# Designing a minibinder against ribonuclease VapC49

The target is ribonuclease VapC49 from Atribacteria.

Target sequence: MIAYFDTSALIKFYIDEKDSDLVKETVKSSEVVFTSKISYVEMFSVFSRIKRDQAITENDYRRILKSFIVDWESYAVIEITNRILNISSQLFEFYPLRSLDALHLGSALFTQKEVDEDIAFVCFDNRLWKAAKEENFKVIPESLND

Starting binder: SRHARIYARLLRSARRLVEIIRRLRRIPGDPAERAQSPAFELGRRLIAFLEHPEGREFLREEGYSEERRRAAVAELREALA

Predicted structure:
Amino acid sequence: MIAYFDTSALIKFYIDEKDSDLVKETVKSSEVVFTSKISYVEMFSVFSRIKRDQAITENDYRRILKSFIVDWESYAVIEITNRILNISSQLFEFYPLRSLDALHLGSALFTQKEVDEDIAFVCFDNRLWKAAKEENFKVIPESLND
Amino acid sequence: SRHARIYARLLRSARRLVEIIRRLRRIPGDPAERAQSPAFELGRRLIAFLEHPEGREFLREEGYSEERRRAAVAELREALA
């Protein structure tokens, strides 16, 4: 399987929370893990927030962050190109997405066309998940509650 | 450890990356834009791993033959050329 992970999905690989087992199994089943270059900054922001909220210790924060930085070298990272920006900006006509969510979906749409192969879309944000399903992605999870 | 996890993921991607890279090369376009493709970048990292002493040792420990390693490198180099 080839899969695209947005930040809501990717964080569950590193932080044990609801649906982390599903995400870990999905990463294990993925031959290629795609994500956006913007995910790098987003992941740092989320890890920093979780530490500030005292959901992890300082030592765990440092260990997790270092693990992510190392893993990044093995992900297929999609650059933020003018082509992707143009695709992403058109999505607002059809979907009530936040800016970075549109960038994630636009990146996945471009990549699926370029590789000429179905890509699973992995996310846990309700609006992005629904938009990906409407764009005919195989979505993971298959149903999104709450 | 960390290096083993990266190497395992890169190897897991190897065959699919060759297929993707070959498809991308058939599409008319700017070589500079193609070189920025995530599949091309990851393919280059995989070659660097396969040729590095640490990568060769990891492959040997995992039971990969030298012939298989050389074949993988040759296939990736041809695809990326």
């Amino acid at each position: 399987m080839i899969a695209y992970f947005d930040t809501s999905a990717l964080i569950k690989f590193y932080i044990d929370e609801k649906d982390s087992d599903l995400v870990k199994e999905t990463v294990k089943s993925s031959e290629v893990v795609f994500t956006s270059k913007i995910s790098y900054v987003e992941m740092f922001s989320v890890f920093s927030r979780i530490k500030r909220d005292q959901a992890i210790t300082e030592n765990d924060y440092r260990r997790i962050l270092k693990s992510f930085i190392v893993d990044w070298e093995s992900y297929a990272v999609i650059e933020i190109t003018n082509r992707i920006l143009n695709i992403s900006s058109q999505l607002f006509e059809f979907y009530p997405l936040r800016s970075l969510d549109a960038l994630h979906l636009g990146s996945a749409l471009f990549t699926q066309k370029e590789v000429d192969e179905d890509i699973a879309f992995v996310c846990f944000d309700n609006r992005l998940w629904k938009a990906a399903k409407e764009e005919n992605f195989k979505v993971i999870p298959e149903s999104l509650n709450d | 450890s960390r290096h083993a996890r990266i190497y395992a993921r890169l190897l897991r991607s190897a065959r699919r990356l060759v297929e993707i890279i070959r498809r991308l090369r058939r599409i008319p376009g700017d070589p500079a834009e193609r070189a920025q493709s995530p599949a091309f970048e990851l393919g280059r990292r995989l070659i660097a791993f396969l040729e590095h002493p640490e990568g060769r040792e990891f492959l040997r420990e995992e039971g990969y033959s030298e012939e298989r390693r050389r074949a993988a490198v040759a296939e990736l180099r041809e695809a990326l050329a």

None of these binders was made or tested; all structures and binding effects are predictions.

## Step 1: I6→V

With I6→V, the design was predicted to bind far better. In the binder's first helix, I6 had packed against target V70 and S74, whereas valine kept only V70. The shorter side chain may have let the helix seat more comfortably, though the contacts alone did not explain so large a gain. V6 was carried forward.

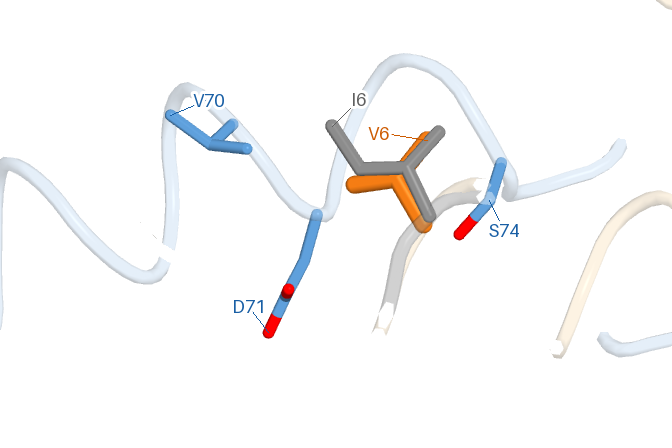
I6→V beside target V70, D71 and S74, with the old side chain in gray, the new one in orange and target residues in blue. Here and below, any dashes link polar atoms that lie close in one sampled model; a bond that most other predictions lack is treated as absent in the text.

## Step 2: R2→N + L24→A

For predicted binding, R2→N + L24→A made little difference. Near the binder's N-terminus, R2 had rested on target S67, while asparagine only grazed K66 and V70. Alanine in helix 1 gave up most of the leucine's packing against target E114. Neither original contact seemed essential, and the best design so far stood.

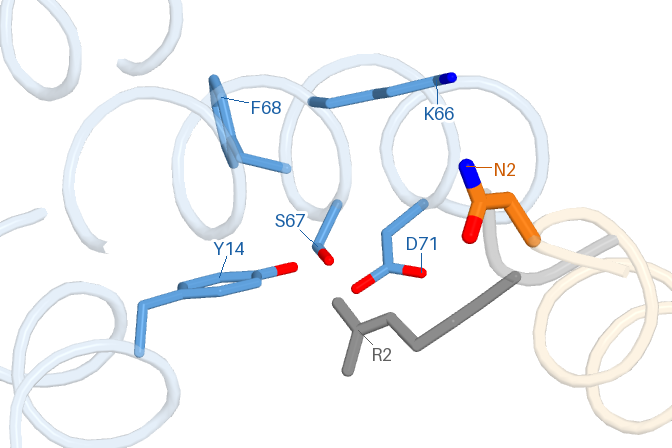
R2→N with target Y14, K66, S67, F68 and D71.

## Step 3: S13→D + R25→M + S37→D

The S13→D + R25→M + S37→D mutant looked much weaker in the prediction, with no reliable binding mode. Binder S13 had hydrogen-bonded to the backbone of target E31, S37 had brushed E114, and R25 had made no lasting contact. Both aspartates put negative charge near target glutamates, a plausible reason for the loss.

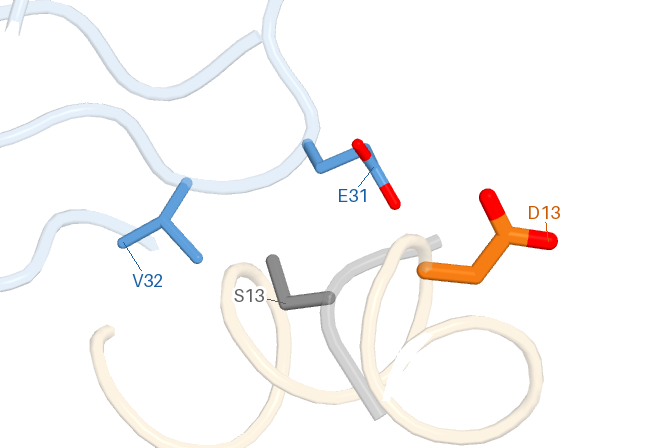
S13→D laid onto the earlier design's pose, near target E31 and V32.

## Step 4: R2→T + L17→F + L42→S

With R2→T + L17→F + L42→S, expected binding fell sharply, and the binder could not be placed with confidence. L42, in helix 3, had covered target S74, Y75 and A76, a job for which serine is small and polar. That was my main suspect, although phenylalanine at 17 might have crowded target V32, and R2's contact with S67 was also at stake.

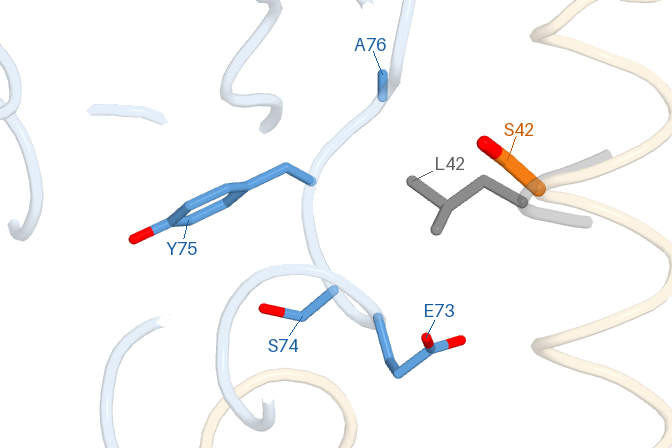
L42→S laid onto the earlier design's pose, facing target E73, S74, Y75 and A76.

## Step 5: S1→G + R9→Y

S1→G + R9→Y did severe harm to predicted binding and left no convincing pose. Binder S1 had no regular partner, but R9 had hydrogen-bonded to the backbone of target V27 and S30 while lying against V33, S74 and Y75. A rigid tyrosine cannot offer arginine's spread of hydrogen-bond donors, making it the likelier cause.

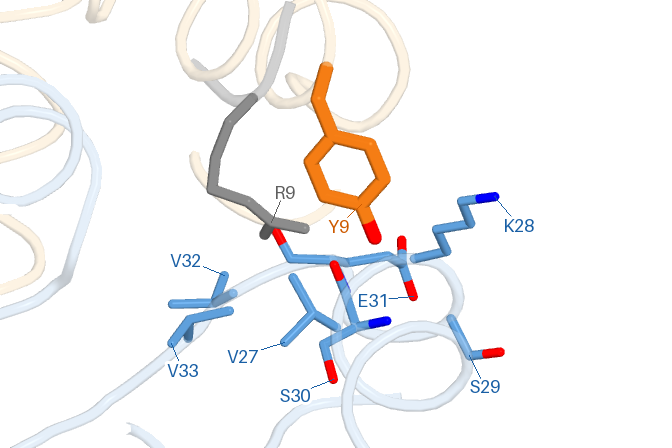
R9→Y laid onto the earlier design's pose, beside the target stretch from V27 to V33.

## Step 6: E33→S + A39→V + F40→V

The E33→S + A39→V + F40→V mutant looked like an improvement in modelled binding and became the best design so far. In helix 3, V39 reached target F34, which alanine had not, while position 40 stayed out of contact. In helix 2, E33 had skimmed target R83, and serine instead skimmed F110 and E114. Binder E41 also no longer sat near the like-charged target E79. Added hydrophobic packing and reduced repulsion could both have helped.

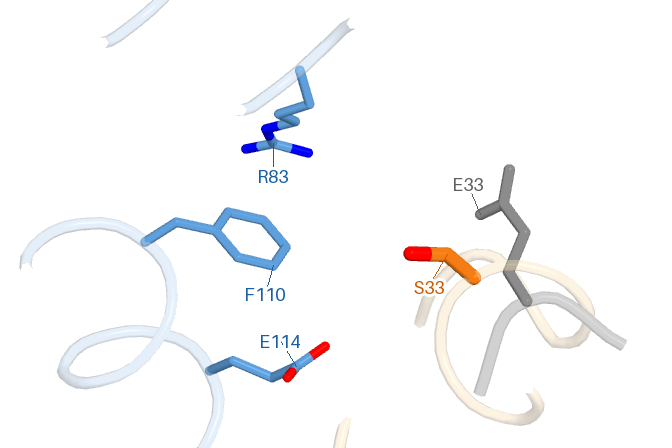
E33→S with target R83, F110 and E114.

## Step 7: L10→M + S13→W + R23→E

With L10→M + S13→W + R23→E, the binder likely ranked far below the best design so far, and its placement became uncertain. L10 had packed on target S74. Tryptophan was probably too bulky for S13's spot against the E31 backbone. R23 had bonded to the backbone of target V115 and formed a salt bridge with E117, where glutamate would be repelled.

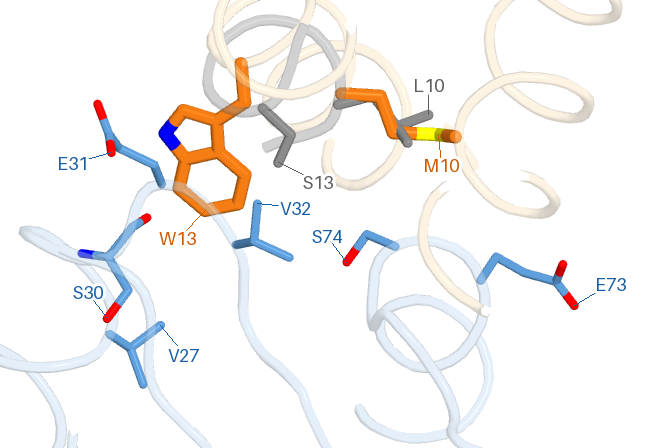
S13→W and L10→M with target V27, S30, E31, V32, E73 and S74.

## Step 8: R9→E + R23→L + L42→A

For predicted binding, R9→E + R23→L + L42→A was very damaging, and no dependable pose emerged. Neither glutamate nor leucine could supply the arginines' side-chain hydrogen bonds to the target backbone, and alanine offered little to cover target S74 to A76. Any of these could have been responsible.

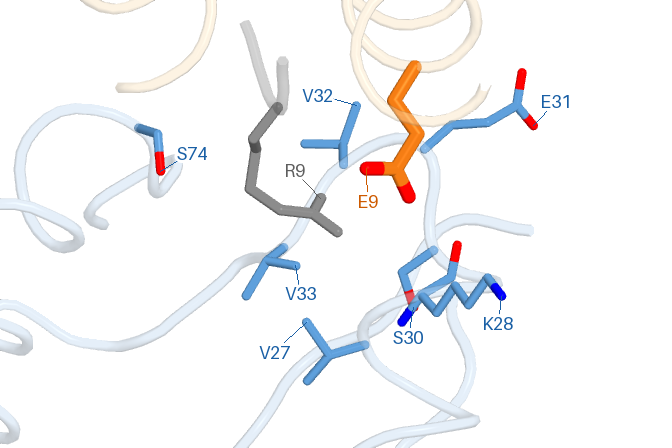
R9→E laid onto the earlier design's pose, near target V27, S30, V33 and S74.

## Step 9: R9→K + S37→T + L42→Y

The R9→K + S37→T + L42→Y mutant looked like a large step backward in computed binding. K9 kept the hydrogen bond to target S30 but lost V27 and the arginine's packing, while T37 still only brushed E114. Y42 added contact with target V32 and a bond to the S74 backbone.

The binder shifted, however: R2 reached target F13 and Y14, but R5 left S67 and D71, and V6 left V70. The new contacts evidently did not compensate.

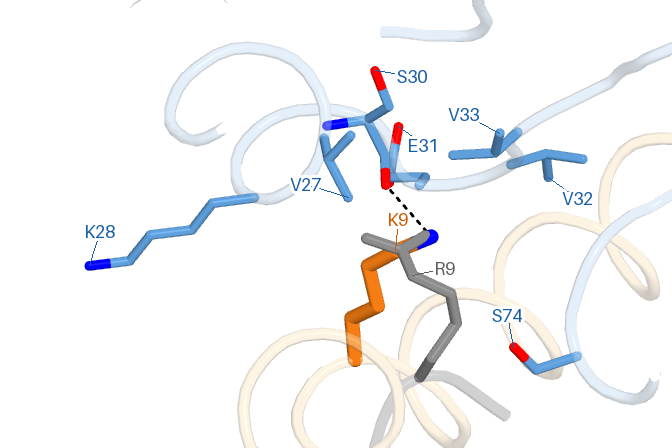
R9→K with target V27, S30, V33 and S74.

## Step 10: R5→N + Q36→M

With R5→N + Q36→M, predicted binding was weaker. In helix 1, R5 had hydrogen-bonded to target S67 and formed a salt bridge with D71, which the short, neutral asparagine scarcely reached. M36 lost only a glancing contact with target E79, so R5→N probably mattered more.

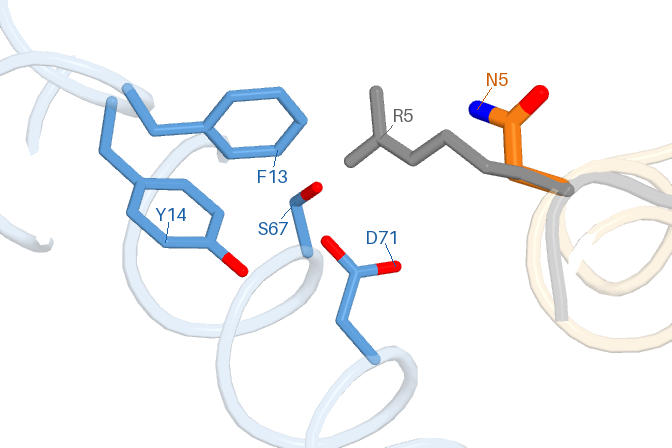
R5→N with target F13, Y14, S67 and D71.

## Step 11: L10→M + R23→T

L10→M + R23→T was harmful to modelled binding. M10 kept target S74 and added E73, but T23 merely grazed V115 and D116, losing the backbone hydrogen bond and the E117 salt bridge. This pointed to the missing arginine. Since a pose survived, M10 alone was unlikely to explain step 7.

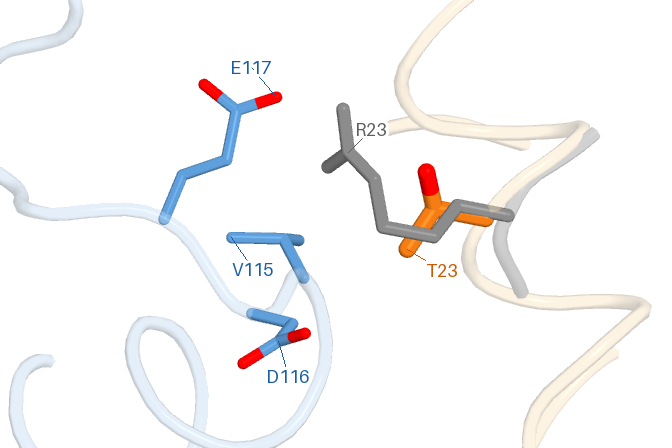
R23→T beside target V115, D116 and E117.

## Step 12: R16→E + L24→F + R45→Q

The R16→E + L24→F + R45→Q mutant came out far worse in the prediction, without a credible pose. R16 had packed on target I2 and V32 and paired with E31 and E117, so glutamate there would face like charges. The other substitutions altered L24, which lay against target E114, and R45, which had bonded to the E73 backbone.

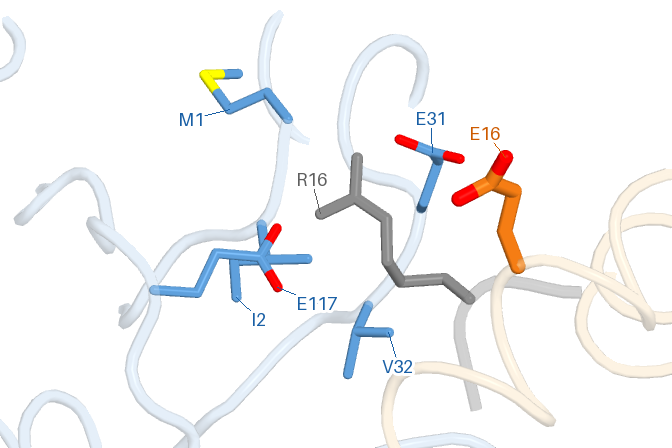
R16→E laid onto the earlier design's pose, among target M1, I2, E31, V32 and E117.

## Step 13: L24→I + I27→T

With L24→I + I27→T, the binder likely ranked alongside the best design so far, which was retained. I24 packed on target V115 as well as E114, while T27, in the following loop, lost a faint contact with E114. These changes were apparently too small to matter, or they cancelled out.

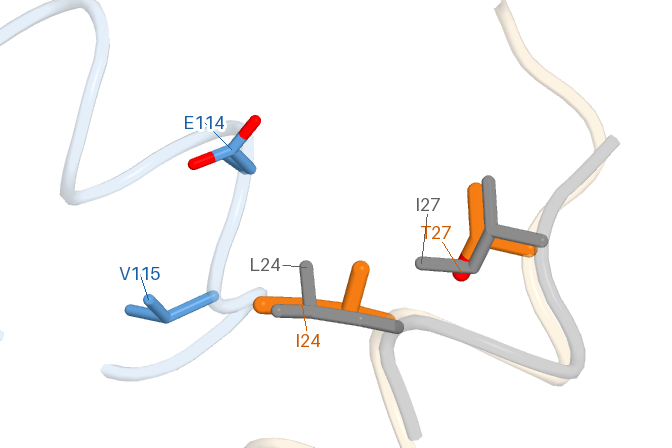
L24→I and I27→T near target E114 and V115.

## Step 14: L24→F + F49→M

For predicted binding, L24→F + F49→M was beneficial, and both were carried forward. F24 spanned target E114 and V115, and binder I27 now packed on D116. The ring may have covered this edge better than smaller side chains, though position 49, out of contact throughout, could have acted through the fold. In hindsight, F24 was an unlikely culprit in step 12.

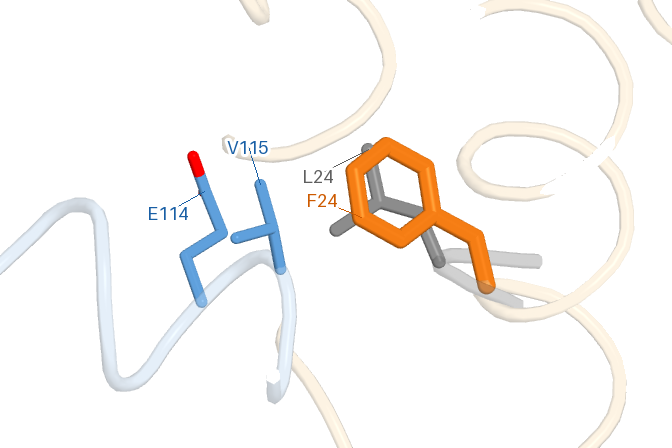
L24→F against target E114 and V115.

## Step 15: V6→I + A14→K + V39→F

The V6→I + A14→K + V39→F mutant looked like a major setback for expected binding. I6 still touched target V70, and K14 found no partner. F39 traded target F34 for V32, T111 and V115, while the binder lost its S13 bond to E31, P38 packing on F34 and I27 packing on D116. The ring may have wedged the surfaces apart, but undoing step 1 could also have been costly.

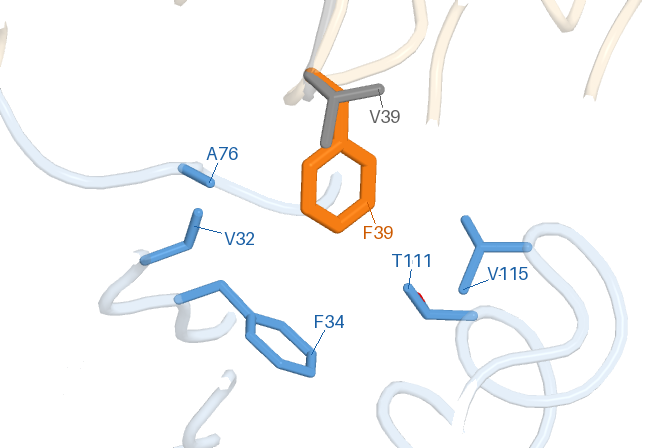
V39→F among target V32, F34, A76, T111 and V115.

## Step 16: S37→E + E41→D + L42→M

With S37→E + E41→D + L42→M, predicted binding dropped steeply. M42 held target A76 but lost S74 and Y75, D41 sat near the like-charged E79, and E37 made no steady contact. Binder R2 gained target V70, while I27 lost D116. Thinner packing and added repulsion were the likely causes.

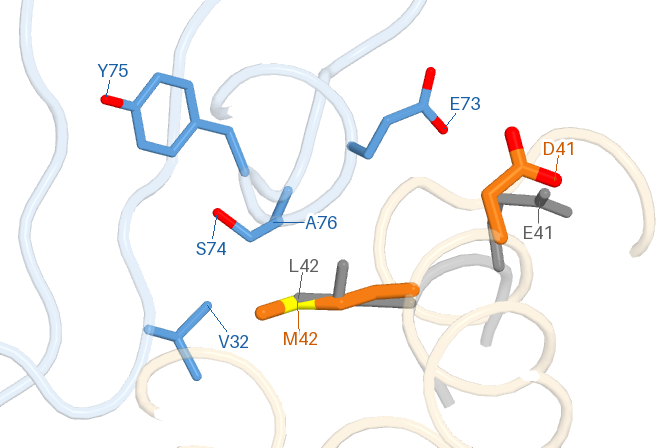
L42→M and E41→D with target V32, E73, S74, Y75 and A76.

## What this target wants from a binder

The best design came from step 14 and carried I6→V + L24→F + E33→S + A39→V + F40→V + F49→M. It had a confidently modelled interface and was predicted to bind far better than the starting binder.

Final binder: SRHARVYARLLRSARRLVEIIRRFRRIPGDPASRAQSPVVELGRRLIAMLEHPEGREFLREEGYSEERRRAAVAELREALA

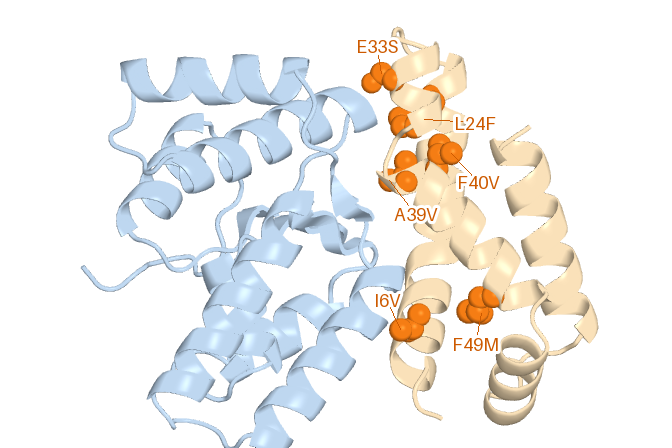
The final complex, with the target in pale blue, the binder in pale orange and side chains that differ from the start as orange spheres.

The predictions favored arginines along binder helix 1: R5 for target D71, R9 for the V27 and S30 backbone, R16 for E31 and E117, and R23 for V115 and E117. R45 in helix 3 paired similarly with target E73. Between the arginines, position 13 seemed to need a small, neutral hydrogen-bond donor such as serine.

For packing, the models preferred well-fitted hydrophobic side chains: binder V6 on target V70, P38 and V39 on F34, and L42 across S74 to A76. Position 24 accepted several sizes, with phenylalanine in the best design. Only I6→V was tried alone, so the other preferences remain inferences.

The predictions argued against replacing those arginines or L42, adding bulk at 13 or 39, and bringing acidic side chains near the target's glutamates.